Exploring a minibinder for a Treponema TPR domain protein

The target is a TPR domain protein from Treponema.

Target sequence: MQEIKEGFIKTSELPVKTLTAEQKAKLNLRGNELYNKKDIAAAERIFITTGYSDGLVRIGDYYANRNEHLKALKFYHLAHNTNKEGILLDKLAEIIRMLI

Starting minibinder: MTIEEFLQLLRAKAYKSMKETGNKDKEKYEKLFAKAQKLAEQAKAAEGSPEQKEIYKKLAKQMSKLMDYIQ

Co-folded model of the target and the binder:
Amino acid sequence: MQEIKEGFIKTSELPVKTLTAEQKAKLNLRGNELYNKKDIAAAERIFITTGYSDGLVRIGDYYANRNEHLKALKFYHLAHNTNKEGILLDKLAEIIRMLI
Amino acid sequence: MTIEEFLQLLRAKAYKSMKETGNKDKEKYEKLFAKAQKLAEQAKAAEGSPEQKEIYKKLAKQMSKLMDYIQ
């Protein structure tokens, strides 16, 4: 039998699938706190890990309001927000087309 | 600034960031970068066609992935 086994203790980059709903809820609460404190980078790492769509949209909006459109696109995509992603893609496609 | 010139600017920024952070994922980056160059070529080749807009959207998505390598 394999009680202590190998390979089970790994990096903090474990797949999201290993998180329970309770663990995600606690992380998302922490992510919201970090976002409210303006620690955007920490908040976004949490929301990426948990897949929290509303949090990811909020991060996308943060970058869009700063005109960091390519970063915003990433977060709208991760959030599965096809409406905001599509609107931003239309804008980006036109910007790219007009590069001189 | 052309699309290719813009892509080269992104590449230079990505290499600076990888050097500063010790990120050694150059091979993965170059594969993503090559895809962006191919999409840019395809978009130019599709000038005047309705498909060009969809190719630009794919390019925007690819550029977003390249941004992961820039601080």

Every structure and every effect on binding described here is a computer prediction, not a measurement.

The first design, T2→W + M63→F, is predicted to weaken binding greatly. In the starting binder, T2 sits in a loop and only grazes the target's I100, while M63, in helix 3, rests against the target's L70 and I96. The variant has no reliable placement on the target. Two bulky rings may be hard to accommodate, but neither replacement can be singled out.

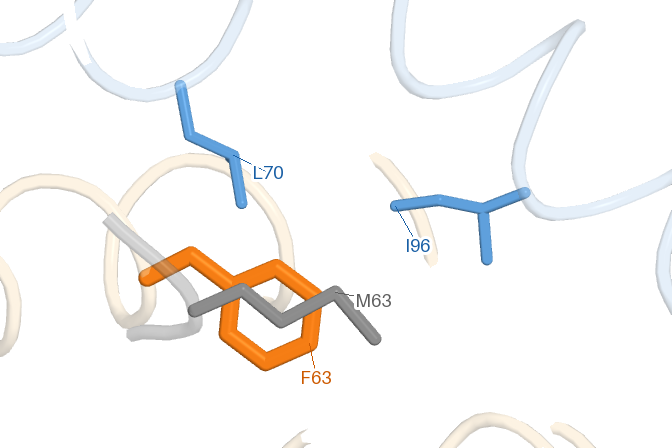
M63→F beside the target's L70 and I96, with the old side chain in gray, the new one in orange and target residues in blue. Throughout, dashed lines are the polar contacts of just the one model drawn; the discussion ignores those that don't recur across predictions.

Y56→Q, compared with the parent sequence (the best design so far), gives much weaker predicted binding. The tyrosine, in helix 3, lies across the target's A93, I96 and R97, and with glutamine the model cannot settle on a complex. A polar amide is probably a poor cover for this largely nonpolar patch.

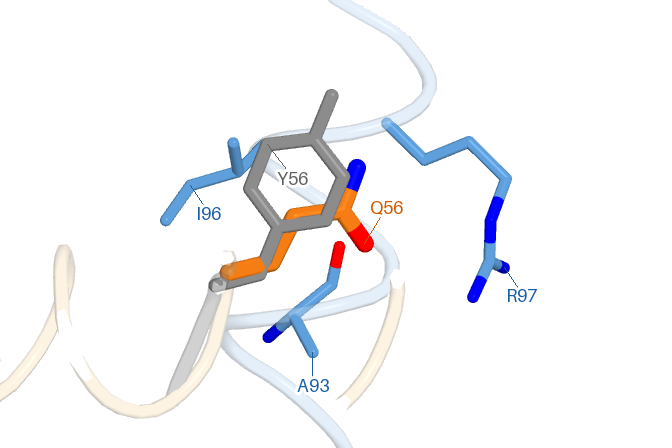
Y56→Q with the target's A93, I96 and R97.

With M67→I, the binder is expected to hold the target more loosely. M67, near the end of helix 3, touches the target's L70 and K71, and the variant docks with no certainty. Isoleucine branches right next to the backbone, which may be an awkward shape here.

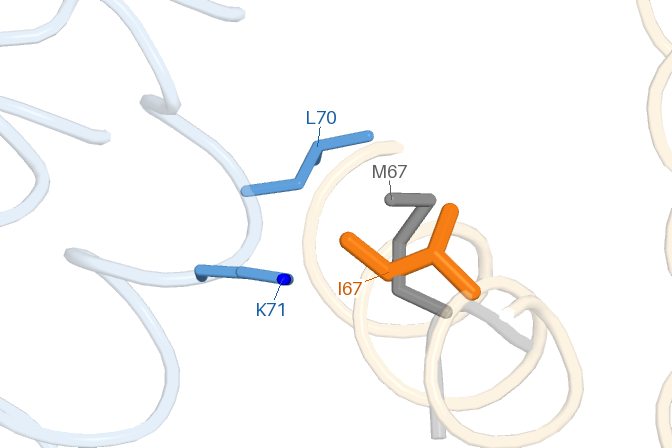
M67→I with the target's L70 and K71.

Here's the deal with F6→W + K53→D: it is predicted to bind much better. In helix 1, F6 touches just the target's L99, whereas tryptophan also reaches L70 and I95. In helix 3, K53 gives up a salt bridge to the target's D90, leaving aspartate near a like charge, and the binder's M63 loses touch with I96. Broader hydrophobic coverage is a plausible source of the gain, though the replacements are not tested separately. Both enter the parent sequence.

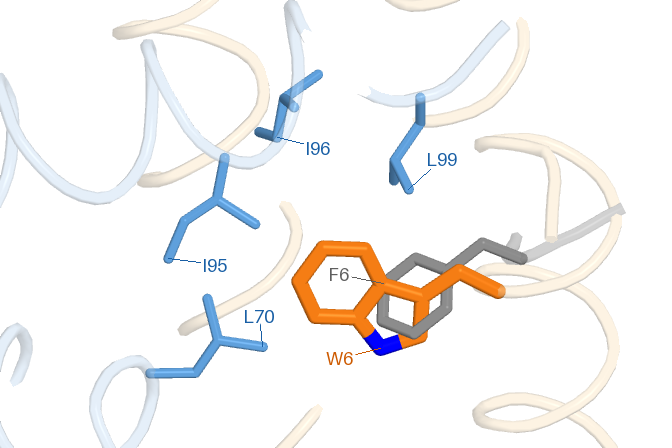
F6→W with the target's L70, I95, I96 and L99.

Against the target, D68→E + Q71→L performs far worse than the parent sequence in the prediction. The binder's D68, in helix 3, forms a salt bridge with the target's K74, and its terminal Q71 just brushes the target's K71. No dependable complex emerges. Glutamate keeps the charge but adds length, leucine makes the tip greasy, and either could be responsible.

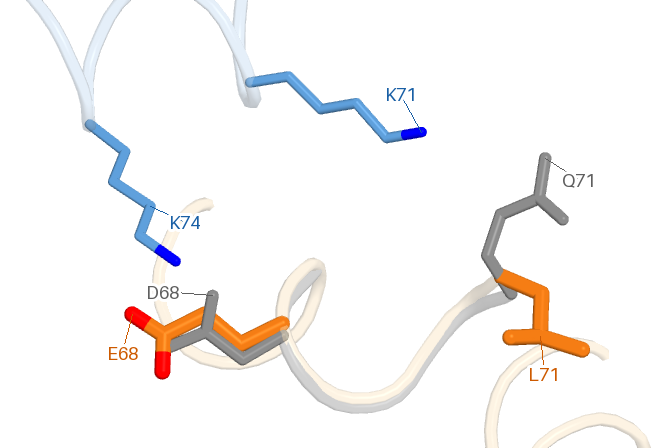
D68→E + Q71→L laid onto the earlier design's pose, with the target's K71 and K74.

I3→M in the binder sharply weakens predicted binding. I3, in helix 1, nestles against the target's I96 and L99, and the methionine variant finds no convincing position. Both side chains are hydrophobic, so isoleucine's particular shape seems to matter.

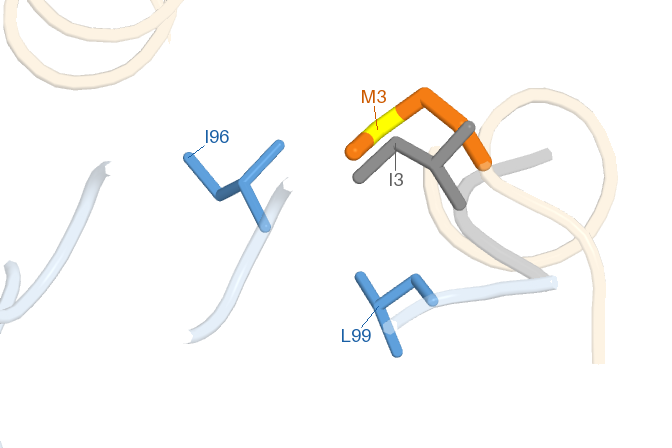
I3→M with the target's I96 and L99.

K35→I versus the parent sequence comes out much weaker in the model. This helix 2 position makes no consistent contact with the target as either lysine or isoleucine, so the contacts do not explain the drop.

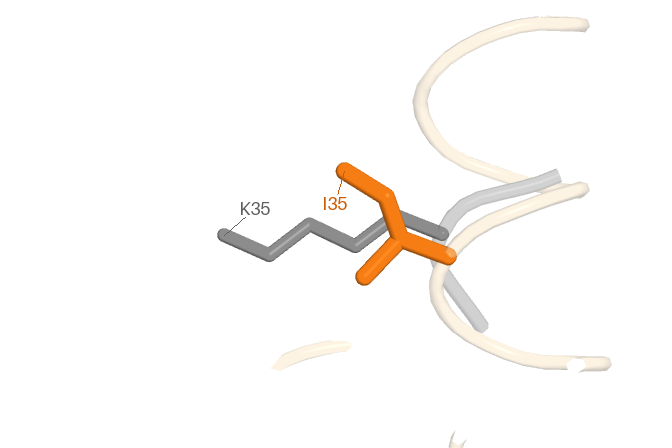
K35→I, with no target residue close enough to be drawn.

With K57→S, the binder is predicted to hold on far more loosely. K57, in helix 3, lays its chain against the target's L89 and D90 and pairs its charge with D90. The variant cannot be placed with confidence, probably because serine has neither the reach nor the charge for those jobs.

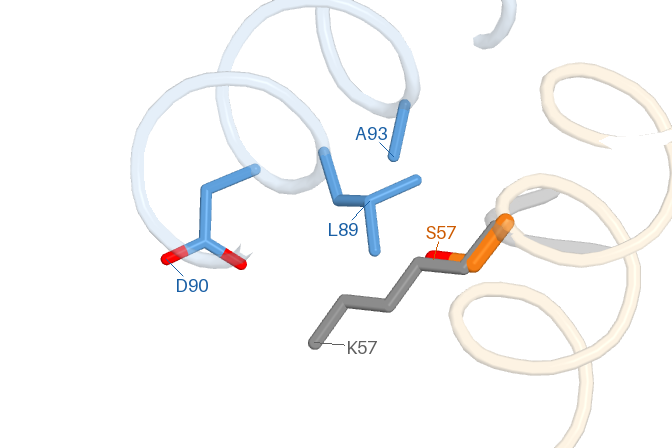
K57→S laid onto the earlier design's pose, with the target's L89, D90 and A93.

As for D68→N, it is expected to bind much worse. Asparagine is about the size of aspartate but neutral, so it cannot make the salt bridge to the target's K74, and the docking becomes uncertain. The charge appears to matter.

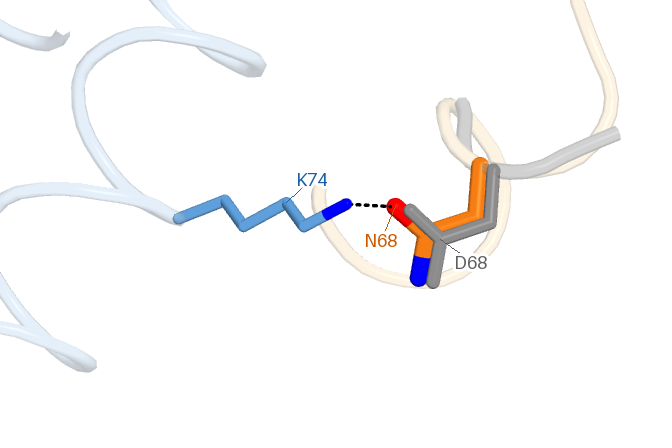
D68→N with the target's K74.

In the prediction, I3→V + K57→S fares far worse than the parent sequence. Valine shortens the side chain facing the target's I96 and L99, serine again removes the link to D90, and no trustworthy complex results. Since K57→S causes a large drop alone, this says little about valine.

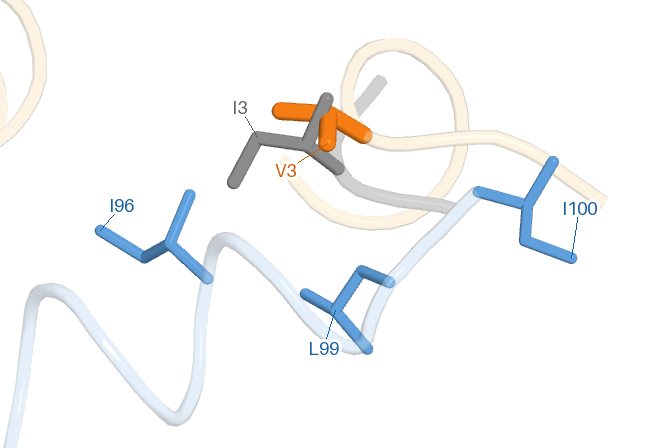
I3→V laid onto the earlier design's pose, with the target's I96, L99 and I100.

M67→Q in the binder greatly strengthens predicted binding. Glutamine touches the same target residues, L70 and K71, and the new contacts appear elsewhere: the binder's I3 and Y56 reach the target's I100, and its L10 meets L70. A polar tip may suit the neighboring lysine better than methionine or isoleucine does, letting the whole binder settle. Q67 joins the parent sequence.

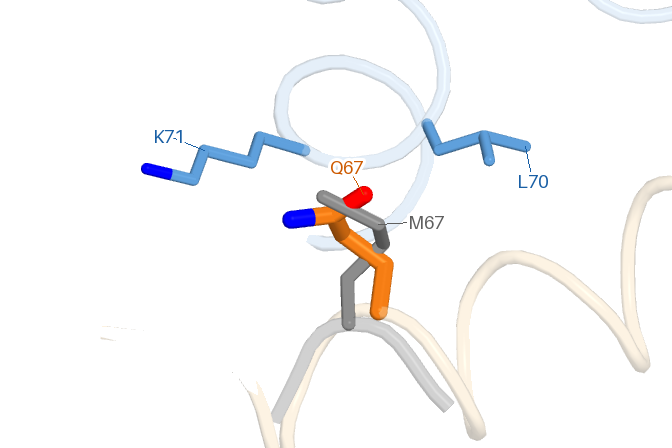
M67→Q with the target's L70 and K71.

K61→R and the parent sequence are roughly equivalent in computed binding. Arginine keeps this helix 3 position against the target's L89 and adds a salt bridge to E85. Elsewhere, the binder's I3 gains contact with L99, while its K57 stops packing against D90. The extra charge pair brings no clear benefit, and K61 stays.

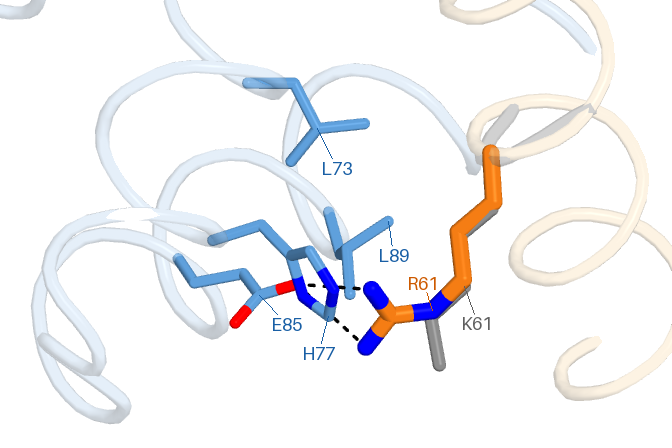
K61→R with the target's L73, H77, E85 and L89.

With S64→Q, the binder is expected to hold about as tightly as the parent sequence. S64, in helix 3, hydrogen bonds to the backbone of the target's L70 and touches L70 and L73. Glutamine loses that bond but keeps both neighbors and reaches K74. The binder's I3 also gains a backbone hydrogen bond to L99 and its K44 meets I100, while K57 no longer leans on D90. These shifts seem to cancel, and serine stays.

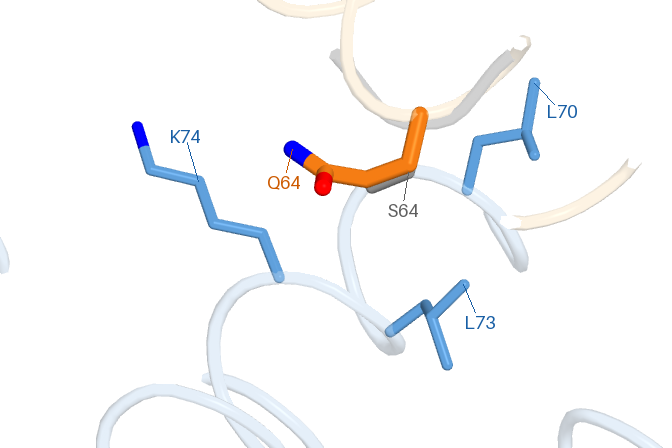
S64→Q with the target's L70, L73 and K74.

The story with Q67→D is that it is predicted to bind about the same. Aspartate still touches the target's L70 and trades packing on K71 for a salt bridge with it. This fits a position that likes polarity without needing a charge. The parent sequence keeps glutamine.

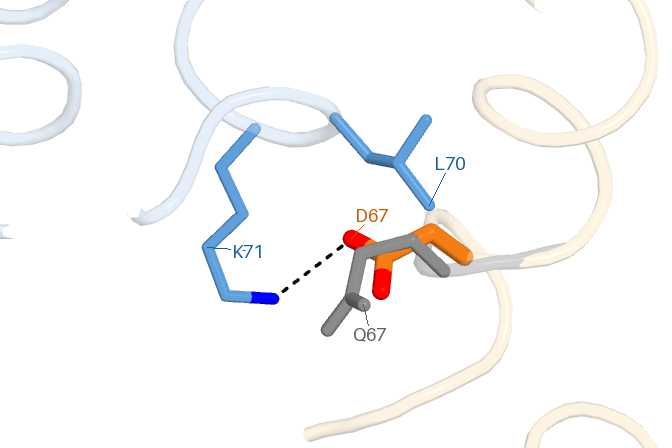
Q67→D with the target's L70 and K71.

Against the target, S64→I does far worse than the parent sequence in the model. Isoleucine cannot make serine's hydrogen bond to the target's L70, and the complex becomes ill defined. Glutamine manages without that bond, so the likelier problem is stiff, nonpolar bulk close to the helix.

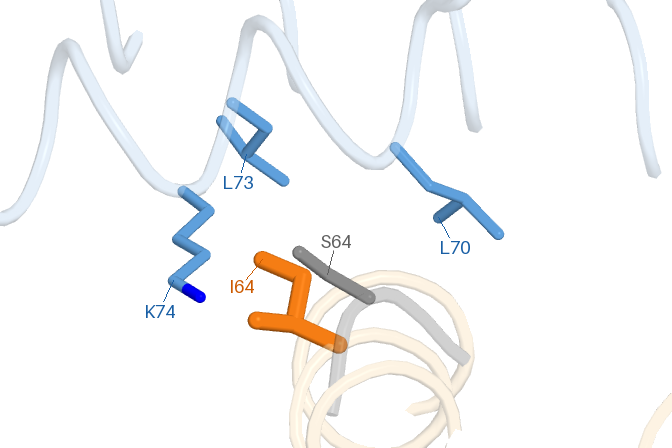
S64→I with the target's L70, L73 and K74.

S64→W in the binder is predicted to weaken binding severely. Tryptophan touches the target's L73, K74 and H77 but loses both the packing and the hydrogen bond with L70. The binder's I3 picks up L99, yet I3 and Y56 let go of I100, and L10 leaves L70. The large ring seems to nudge the binder out of its seat.

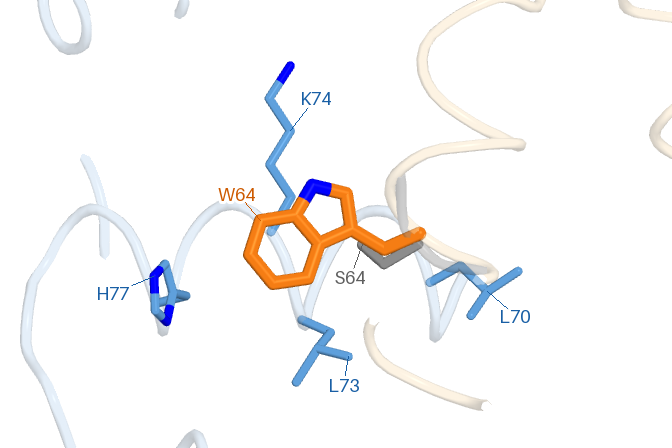
S64→W with the target's L70, L73, K74 and H77.

M1→E + A60→V, set against the parent sequence, gives much weaker computed binding. The binder's M1, in a loop, scarcely reaches the target's L99, while A60, in helix 3, sits against L92. The variant has no credible docking. Valine may crowd a snug spot, although the new charge at position 1 could also contribute.

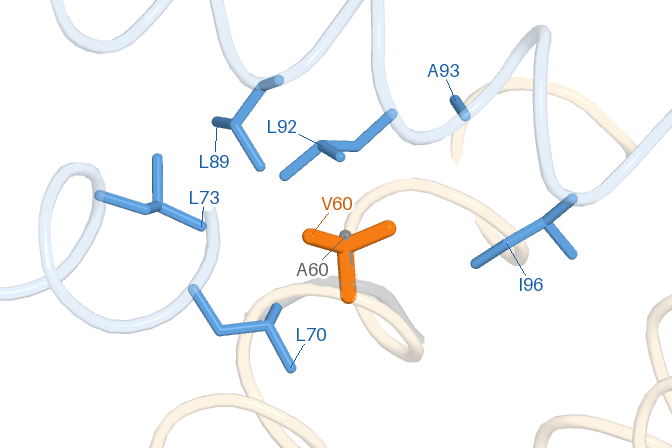
A60→V with the target's L70, L73, L89, L92, A93 and I96.

With Y56→L, the binder is predicted to hold the target more tightly. Leucine keeps the contacts with the target's A93, I96 and R97 but gives up I100, which the binder's K44 now touches. The binder's I3 gains packing and a backbone hydrogen bond with L99, while K57 stops packing on D90. Taken with the glutamine result, this suggests that position 56 needs a hydrophobic side chain but not a ring. L56 is kept.

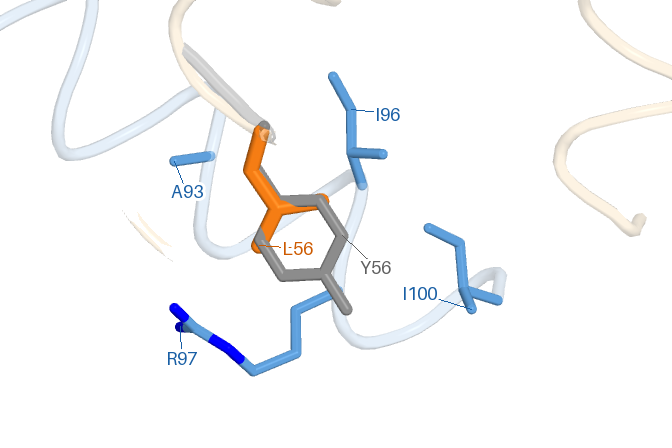
Y56→L with the target's A93, I96, R97 and I100.

That makes the best design overall F6→W + K53→D + Y56→L + M67→Q, with a confidently modelled interface and far better predicted binding than the start.

Final sequence: MTIEEWLQLLRAKAYKSMKETGNKDKEKYEKLFAKAQKLAEQAKAAEGSPEQDEILKKLAKQMSKLQDYIQ

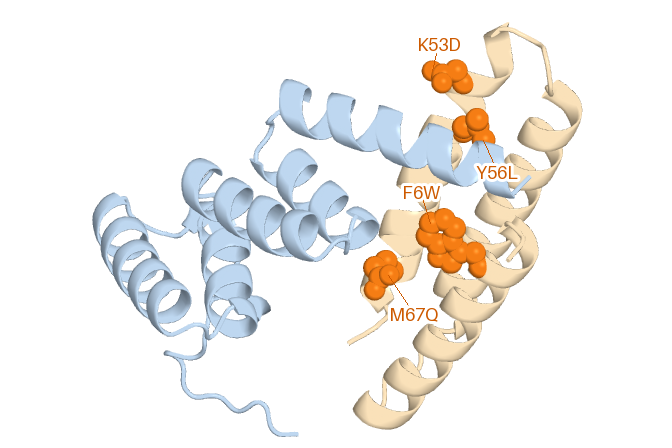
The final complex, with the target in pale blue, the binder in pale orange and the side chains that differ from the start as orange spheres.

For this target, the predictions favor close hydrophobic cover of L70, L92, A93, I95, I96, L99 and I100, mostly from the binder's helices 1 and 3. The best design supplies it with isoleucine at 3, tryptophan at 6, leucine at 56, a small alanine at 60 and methionine at 63, supported by L10 and L59. The evidence for W6, A60 and M63 comes only from paired replacements.

Around that core, the predictions favor polar and charged side chains: lysine at 57 for the target's D90, aspartate at 68 for its K74, and glutamine or aspartate at 67 beside its K71. Position 64 accepts serine or glutamine, and 61 lysine or arginine. The binder's D53 remains near the like-charged D90, but in the final model it pairs with the target's R97, which also takes a hydrogen bond from the binder's Q52.

The predictions argue against methionine at 3, glutamine at 56, isoleucine or tryptophan at 64, isoleucine at 67, and removing the charge at 57 or 68. They also disfavor isoleucine at 35, even though that position has no steady contact with the target.